# Designing a nanobody against a DUF2513 domain-containing protein

The target is a DUF2513 domain-containing protein, with the sequence: MVFQPNEDYNKMVMLYIRDNLTYRSSGKPIIIKPRHIWSCNKNCDYLLICLTVEYLCIKGLLIRQRNDVSPKATNIIGISEIGFEYIDLIENSSIWDKVKTGFSVDKFLSFINTGLSIAEIITKLSL

Starting nanobody, numbered sequentially along the chain: EVQLVESGGGVVQPGGSLRLSCVASRINIRYSVMAWYRQTPGNQRDWLATINSNGKTDYADSVKGRFTVSRDNAKNTVYLQMNSLRPEDTALYYCRDLSRDYWGQGTLVTVSS

Backbone model:
Amino acid sequence: MVFQPNEDYNKMVMLYIRDNLTYRSSGKPIIIKPRHIWSCNKNCDYLLICLTVEYLCIKGLLIRQRNDVSPKATNIIGISEIGFEYIDLIENSSIWDKVKTGFSVDKFLSFINTGLSIAEIITKLSL
Amino acid sequence: EVQLVESGGGVVQPGGSLRLSCVASRINIRYSVMAWYRQTPGNQRDWLATINSNGKTDYADSVKGRFTVSRDNAKNTVYLQMNSLRPEDTALYYCRDLSRDYWGQGTLVTVSS
Repeated sequence: MVFQPNEDYNKMVMLYIRDNLTYRSSGKPIIIKPRHIWSCNKNCDYLLICLTVEYLCIKGLLIRQRNDVSPKATNIIGISEIGFEYIDLIENSSIWDKVKTGFSVDKFLSFINTGLSIAEIITKLSL
Repeated sequence: EVQLVESGGGVVQPGGSLRLSCVASRINIRYSVMAWYRQTPGNQRDWLATINSNGKTDYADSVKGRFTVSRDNAKNTVYLQMNSLRPEDTALYYCRDLSRDYWGQGTLVTVSS
């Protein structure tokens, strides 16, 4: 079965990680797991959360501890710079009101991969 | 180039107060977890306080009740308010972006009679 990205899950997962990352006094990240996300979002599909986390790690928005684990075993340790730029975009209410229902992580990344600045991406999404 | 620049250090008498600032450039710290540390000569850097992106704070026992960390995301700045200072608070004070694992250069605080 081919996983189809769910943009509501993408947003929920990214915002949960942003809000819940914490660190030991040494500076080492405290691991977040898919089950932690699900425990605060019990109305959501747990397997879909696991697959969404894996998808966001593969796409480079989240940083995971190991690359060779199943989706349920993913250990999230951080958010990448691109992940922070995604969050900035989805939380800008003036931009969000202008973006059509076609917004997605894949569309965001396609603009980043062409070398566009965030300002240029905002302009293109605001058509 | 990313920079975290601490300021506000100086010489103060015991019982006095200082406010440290940490200004970030070339990164937006709005979503970062930020922390303050201090270091005395010959020792490792000691954690003092952490503030997460939504403003939630945590403190080391040695400074709880005397130090307050805060942030102003519009100014891309984190603060450490230090009250009731003691000679043992004399140290080089650093801010750190925990989310990016980046350190500032430090500002010196001296508490002496």

The structures and binding effects described here all come from prediction rather than measurement.

## Round 1: Asn52Tyr

Asn52, in the nanobody's CDR2, only grazes the target's Asp19. Replacing it with tyrosine gives stronger predicted binding, and the variant becomes the incumbent, the best design so far and the basis for the next mutation.

Tyr52 rests against Thr22 in a target loop, probably because its ring spans a gap that the shorter amide leaves open. Elsewhere, the nanobody's Tyr31 gains packing with the target's Glu91, and its Arg100 with the target's Phe84.

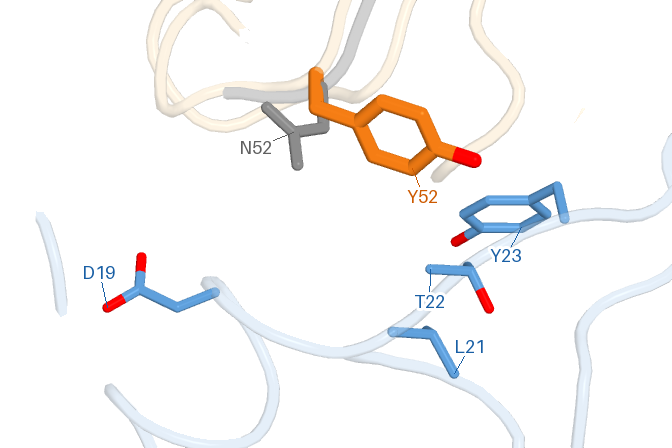
Asn52Tyr beside target residues Asp19, Leu21, Thr22 and Tyr23, with the old side chain in gray, the new one in orange and the target's residues in blue. Dashes in these pictures mark polar contacts in a single prediction; the text follows the consensus of the predictions, so the two can differ.

## Round 2: Tyr52Asp

The tyrosine lying against the target's Thr22 now becomes aspartate. The calculation strongly disfavors this mutation, and the incumbent stays.

No reliable bound arrangement emerges. Aspartate is about the size of the original asparagine, so lost bulk is unlikely to be the whole explanation. Its negative charge may be unwelcome near the target's Asp19.

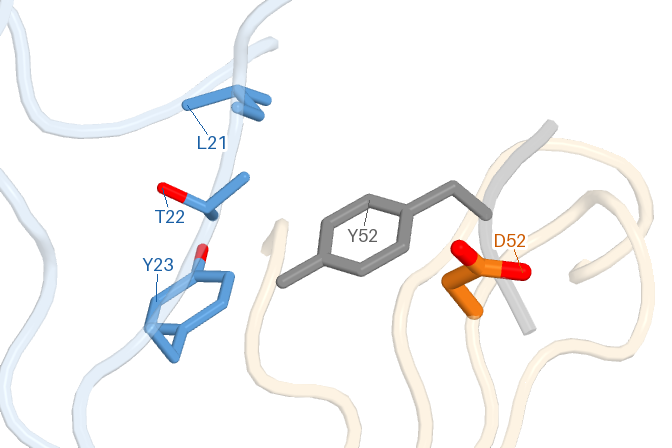
Tyr52Asp with target residues Leu21, Thr22 and Tyr23.

## Round 3: Ser53Arg and Leu98Tyr

Ser53 in CDR2 brushes the target's Arg18 and Asp19, while Leu98 in CDR3 packs against the target's Tyr23. With arginine and tyrosine in their places, predicted binding is much weaker, and neither is kept.

The model cannot place this variant with confidence. Both mutations add bulk, and one brings a positive charge toward the target's Arg18, but their effects cannot be separated.

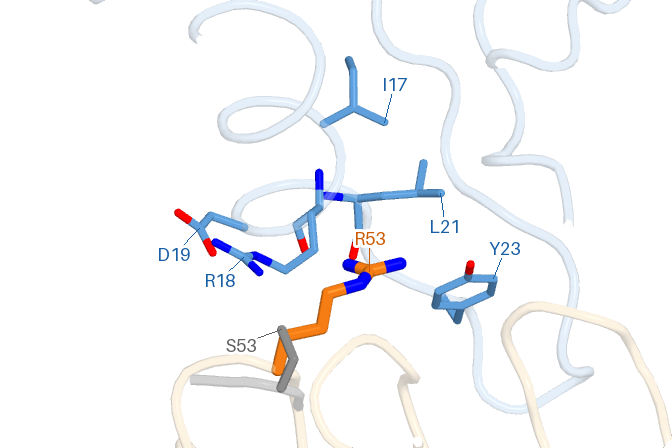
Ser53Arg near target residues Arg18, Asp19 and Tyr23, with the variant laid onto the earlier design's pose.

## Round 4: Ser53Asn

Ser53, at the fringe of the target's Arg18 and Asp19, is changed to asparagine. Predicted binding is essentially unchanged, so serine remains.

Asn53 makes fuller contact with Arg18. Meanwhile, the nanobody's Tyr31 gains a hydrogen bond to the target's Asp88 but loses its packing and hydrogen bond with Glu91. These gains and losses may simply cancel.

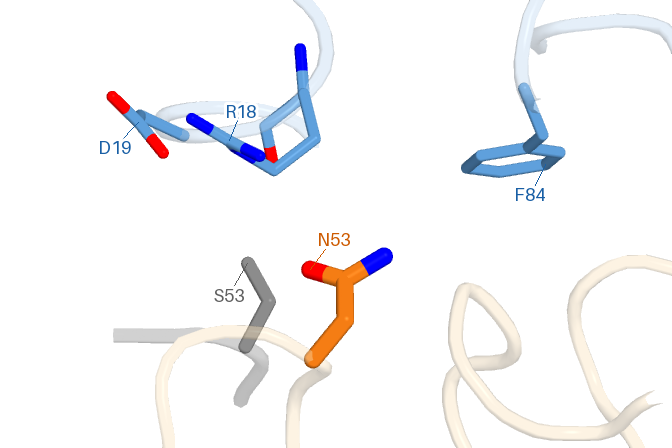
Ser53Asn with target residues Arg18, Asp19 and Phe84.

## Round 5: Tyr31Phe and Leu98Ile

Tyr31 in CDR1 lies against the target's Arg18, Phe84, Ile87, Asp88 and Glu91, and hydrogen bonds to Glu91. It becomes phenylalanine, while Leu98, against the target's Tyr23, becomes isoleucine. The pair is heavily disfavored by the calculation and is dropped.

Although both mutations look conservative, no dependable complex is predicted. Phenylalanine lacks the hydroxyl with which tyrosine can bond to acidic residues, and isoleucine branches closer to the backbone than leucine. Either could matter on this evidence.

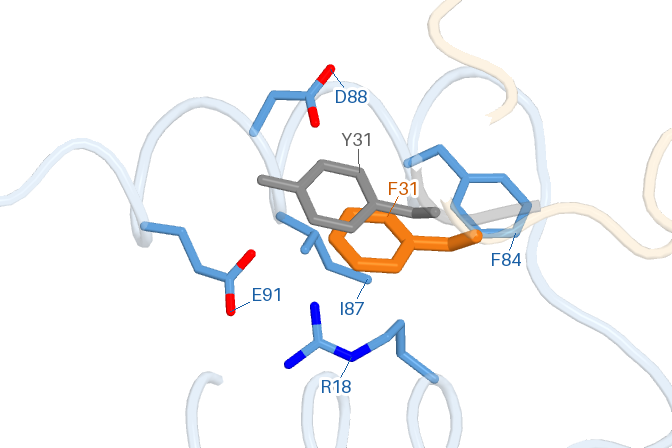
Tyr31Phe among target residues Arg18, Phe84, Ile87, Asp88 and Glu91.

## Round 6: Asp58Ser and Ser99Pro

Asp58 in CDR2, which has no persistent target contact, becomes serine. Ser99 in CDR3, which touches the target's Phe84, becomes proline. The calculation favors the combination, and both mutations enter the incumbent.

Ser58 also makes no lasting contact, and Pro99 only skims the target's Tyr23. The nanobody's Tyr31 gains a hydrogen bond to the target's Asp88, giving up its bond to Glu91 and its packing with Arg18 and Ile87. These contacts do not readily explain the gain. Proline may stiffen CDR3, or removing a negative charge may help near an acidic surface, but neither mutation is tested alone.

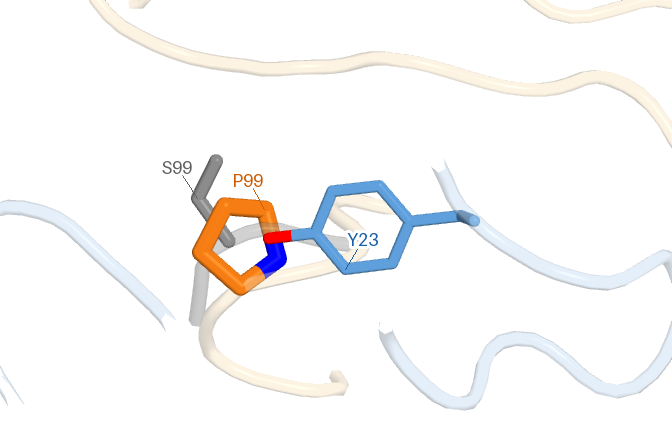
Ser99Pro near the target's Tyr23, with the old binder laid onto the new pose.

## Round 7: Arg30Lys and Leu98Ile

Arg30 in CDR1 forms a salt bridge with the target's Asp88, and Leu98 contacts the target's Tyr23. Exchanging them for lysine and isoleucine leaves predicted binding about the same, and the incumbent stands.

Lys30 preserves the salt bridge, while Ile98 meets both Tyr23 and Gly27 of the target. Each position appears to accept a similar side chain. This tolerance of isoleucine shifts suspicion in round 5 toward Tyr31Phe, although the background has since changed.

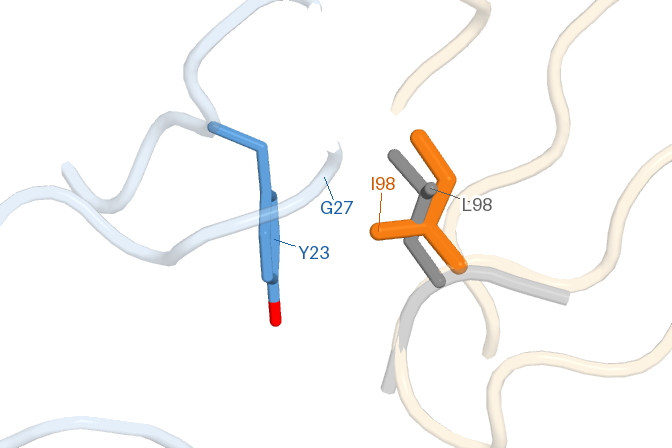
Leu98Ile with target residues Tyr23 and Gly27.

## Round 8: Tyr31Phe and Tyr52Gln

Tyr31 now lies along the target's Phe84, Glu85 and Asp88, with a hydrogen bond to Asp88. Tyr52 contacts the target's Thr22 and hydrogen bonds to the backbone of Tyr23. With phenylalanine at 31 and glutamine at 52, predicted binding is far weaker, so both tyrosines stay.

Phe31 touches the target's Arg18, Phe84, Ile87 and Asp88 but makes no hydrogen bond, and Gln52 scarcely reaches Leu21 and Thr22. Added packing by the nanobody's Pro99 and Arg100, against the target's Tyr23 and Phe84 respectively, evidently does not compensate. Lost hydrogen bonding at either mutated site could contribute.

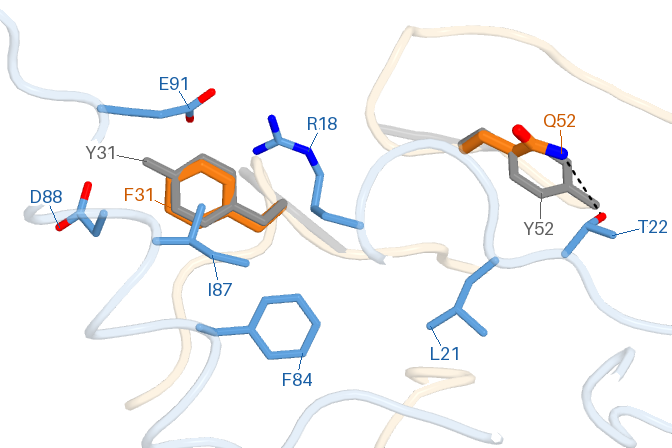
Tyr31Phe and Tyr52Gln near target residues Leu21, Thr22, Phe84 and Asp88, with the old binder laid onto the new pose.

## Round 9: Tyr52Asp

Aspartate is tried at 52 in the current background, where tyrosine engages the target's Thr22 and the backbone of Tyr23. Once again the calculation strongly disfavors it, and it is discarded.

As in round 2, the bound position is uncertain. The repetition suggests that a short, acidic side chain suits this site poorly with or without the round 6 mutations.

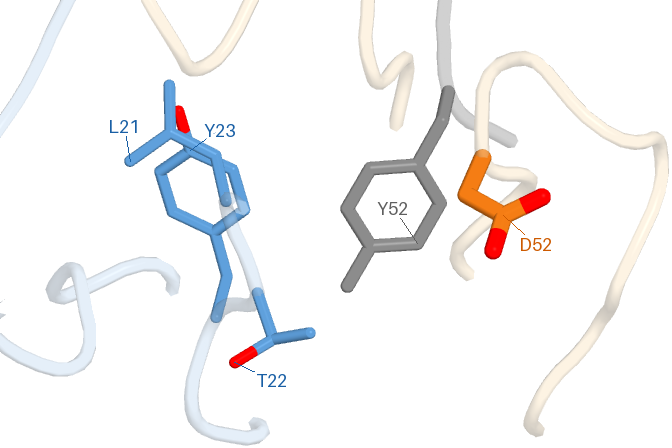
Tyr52Asp beside target residues Leu21, Thr22 and Tyr23.

## Round 10: Tyr52His and Leu98Gly

Both residues concerned meet the same target loop: Tyr52 at Thr22 and the Tyr23 backbone, and Leu98 at Tyr23. They become histidine and glycine. Predicted binding is much weaker, leaving the incumbent in place.

No convincing complex is found. Histidine has less reach than tyrosine, and glycine removes the hydrophobic side chain while loosening CDR3, so the hold on the target loop may suffer at both sites.

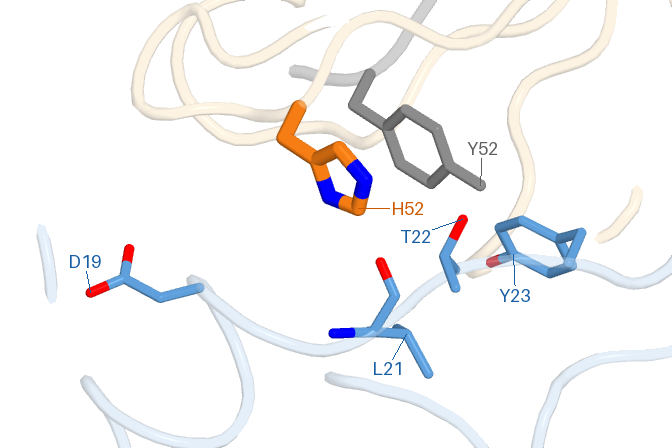
Tyr52His with target residues Asp19, Leu21, Thr22 and Tyr23.

## Round 11: Tyr52His and Pro99Phe

Histidine replaces Tyr52, the partner of the target's Thr22 and Tyr23 backbone, and phenylalanine replaces Pro99, which lightly touches Tyr23. This pair is also strongly disfavored by the calculation and is set aside.

The model again settles on no trustworthy arrangement. Histidine is common to this round and the previous one, hinting that its smaller ring cannot stand in for tyrosine. However, each accompanying mutation could be disruptive by itself.

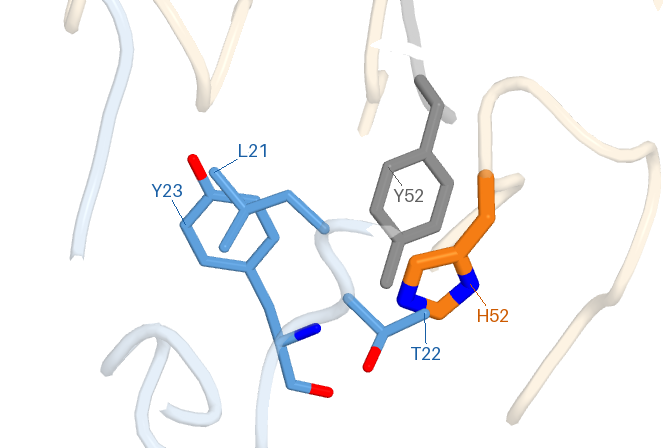
Tyr52His near target residues Leu21, Thr22 and Tyr23.

## Round 12: Tyr52Val

Valine alone takes the place of Tyr52, with its Thr22 packing and its hydrogen bond to the target's Tyr23 backbone. The result is far weaker predicted binding, and tyrosine is retained.

Val52 makes only glancing contact with the target's Leu21 and Thr22, and its side chain cannot hydrogen bond. Hydrophobicity alone seems insufficient. Taken together, the variants at 52 suggest a need for tyrosine's combination of reach, ring surface and polar tip.

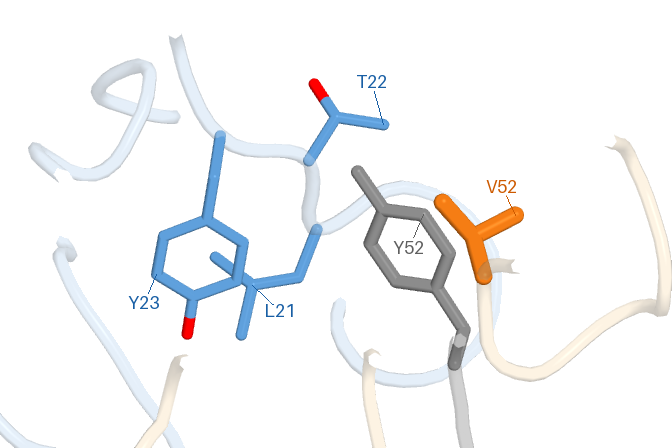
Tyr52Val with target residues Leu21, Thr22 and Tyr23.

## Round 13: Tyr31Trp and Ser53Arg

Tyr31, which covers the target's Phe84, Glu85 and Asp88 and hydrogen bonds to Asp88, becomes tryptophan. Ser53, now just brushing the target's Phe84, becomes arginine. The calculation disfavors the pair, and neither is carried forward.

The nanobody shifts on the target. Trp31 still bonds to Asp88 and contacts Arg18, Phe84 and Glu91, while Arg53 presses against the target's Arg18, bringing like charges together. The nanobody's Arg100 gains contact with the target's Glu81, but its Arg30 loses the salt bridge to Asp88. Repulsion and added bulk are both plausible causes.

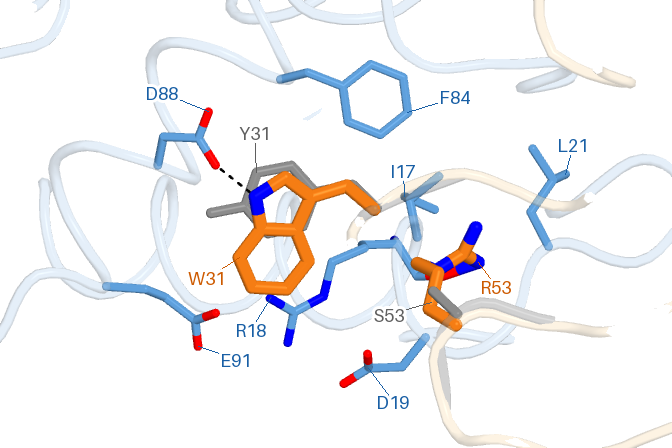
Tyr31Trp and Ser53Arg near target residues Arg18, Phe84, Asp88 and Glu91, with the old binder laid onto the new pose.

## Round 14: Ser53Ala

Ser53, in slight contact with the target's Phe84, loses its hydroxyl to become alanine. Predicted binding is stronger, and this variant is the new incumbent.

Ala53 settles against Phe84. A methyl group probably suits that aromatic surface better than a hydroxyl, which is costly to bury without a hydrogen-bonding partner. A small, nonpolar residue also fits the earlier evidence, since asparagine brings no gain and both arginine variants fare poorly.

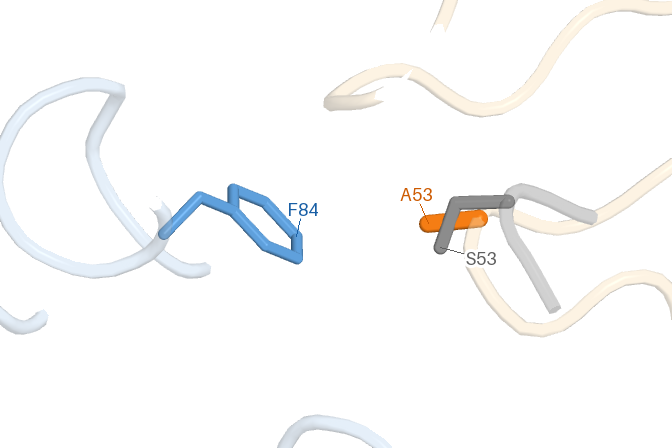
Ser53Ala beside the target's Phe84.

## Round 15: Asn54His and Leu98Ile

Asn54 in CDR2 sits at the edge of the target's Arg18 and Asp19, and Leu98 leans on the target's Tyr23. With histidine and isoleucine substituted, predicted binding is weaker, and the incumbent is unchanged.

His54 contacts Arg18 and Asp19 and hydrogen bonds to the Arg18 backbone. Ile98 touches the target's Tyr23 and Gly27, and the nanobody's Tyr52 gains packing with Tyr23. This richer interface does not explain the loss. Since isoleucine is tolerated in round 7, histidine is the likelier cause, though it is not isolated.

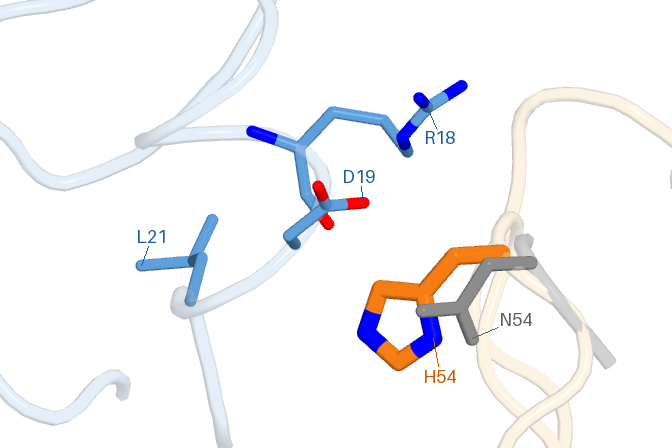
Asn54His with target residues Arg18, Asp19 and Leu21.

## Round 16: Tyr31Arg

Tyr31 spans Glu81, Phe84, Glu85 and Asp88 on a target helix and hydrogen bonds to Asp88. Its replacement by arginine is strongly disfavored by the calculation and is not kept.

Arg31 forms a salt bridge with Asp88 but abandons the rest of that patch. The nanobody's Ala53 also loses the target's Phe84, although its Arg100 gains contact with Glu81. Even on an acidic helix, a complementary charge apparently cannot replace broad aromatic packing.

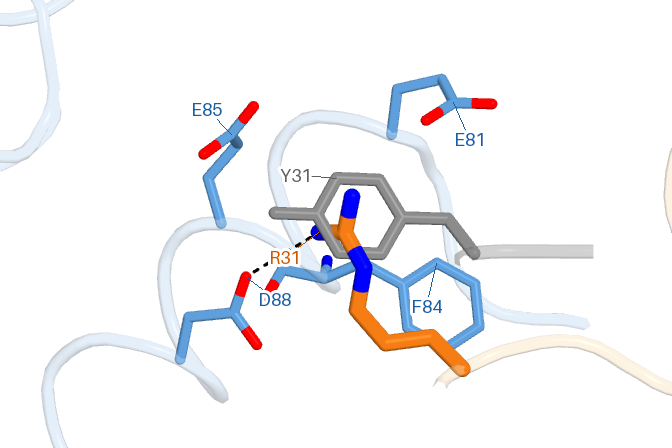
Tyr31Arg with target residues Glu81, Phe84, Glu85 and Asp88.

## Round 17: Ala53Ser and Pro99Tyr

Ala53, against the target's Phe84, reverts to serine, and Pro99, grazing the target's Tyr23, becomes tyrosine. Predicted binding is much weaker, so alanine and proline remain.

Ser53 still contacts Phe84. Tyr99 reaches the target's Tyr23, Ile79 and Phe84 and hydrogen bonds to the Ile79 backbone, while the nanobody's Tyr52 adds packing with Tyr23. The new contacts do not account for the outcome. Undoing round 14 probably explains part of it, and exchanging proline for a large ring may also unsettle CDR3.

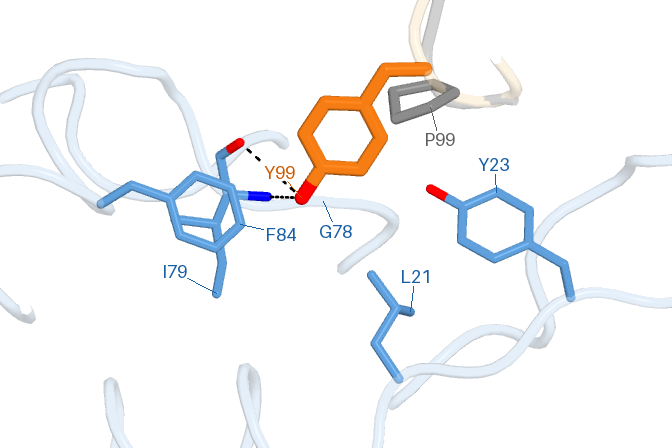
Pro99Tyr among target residues Tyr23, Ile79 and Phe84.

## The final design

The best design overall is the incumbent from round 14: EVQLVESGGGVVQPGGSLRLSCVASRINIRYSVMAWYRQTPGNQRDWLATIYANGKTSYADSVKGRFTVSRDNAKNTVYLQMNSLRPEDTALYYCRDLPRDYWGQGTLVTVSS

It carries Asn52Tyr, Ser53Ala, Asp58Ser and Ser99Pro. Its predicted binding is much stronger than that of the starting nanobody, and its interface is modelled with confidence.

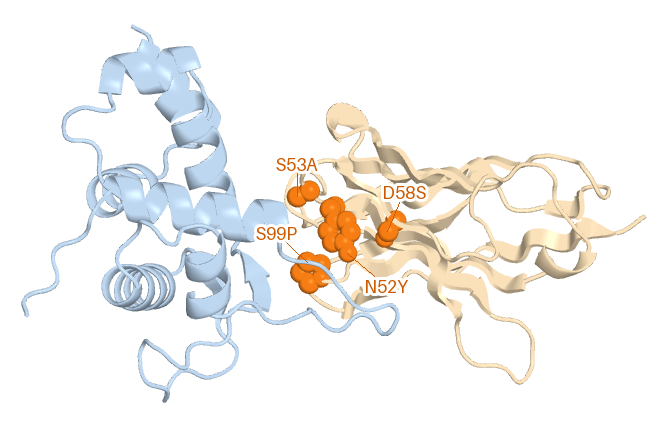
The whole final complex, with the target in pale blue, the binder in pale orange and the side chains that differ from the start as orange spheres.

## What this target wants from a binder

On the target helix bearing Phe84 and Asp88, the predictions favor a tyrosine at nanobody position 31, supplying both a broad ring and a hydrogen bond. They also favor a small, nonpolar alanine at 53 against Phe84. Position 30 forms a salt bridge to Asp88, for which arginine or lysine appears to serve.

On the target loop from Thr22 to Gly27, the predictions favor tyrosine at 52, contacting Thr22 and bonding to the Tyr23 backbone. A medium-sized aliphatic residue at 98 joins the nanobody's Val33 against Tyr23. The nanobody's Tyr37 and Trp47 engage the target's Ser25, and its Arg96 bonds to the Ser26 backbone, although these positions and Val33 are never varied. Ser58 and Pro99 are favored as a pair.

The calculations argue against short or acidic residues at 52 and against arginine at 31. Less certainly, because the mutations come in pairs, they discourage phenylalanine or tryptophan at 31, arginine at 53, histidine at 52 or 54, glutamine at 52, glycine or tyrosine at 98, and large rings at 99. Throughout, extra contacts alone are a poor guide to stronger predicted binding.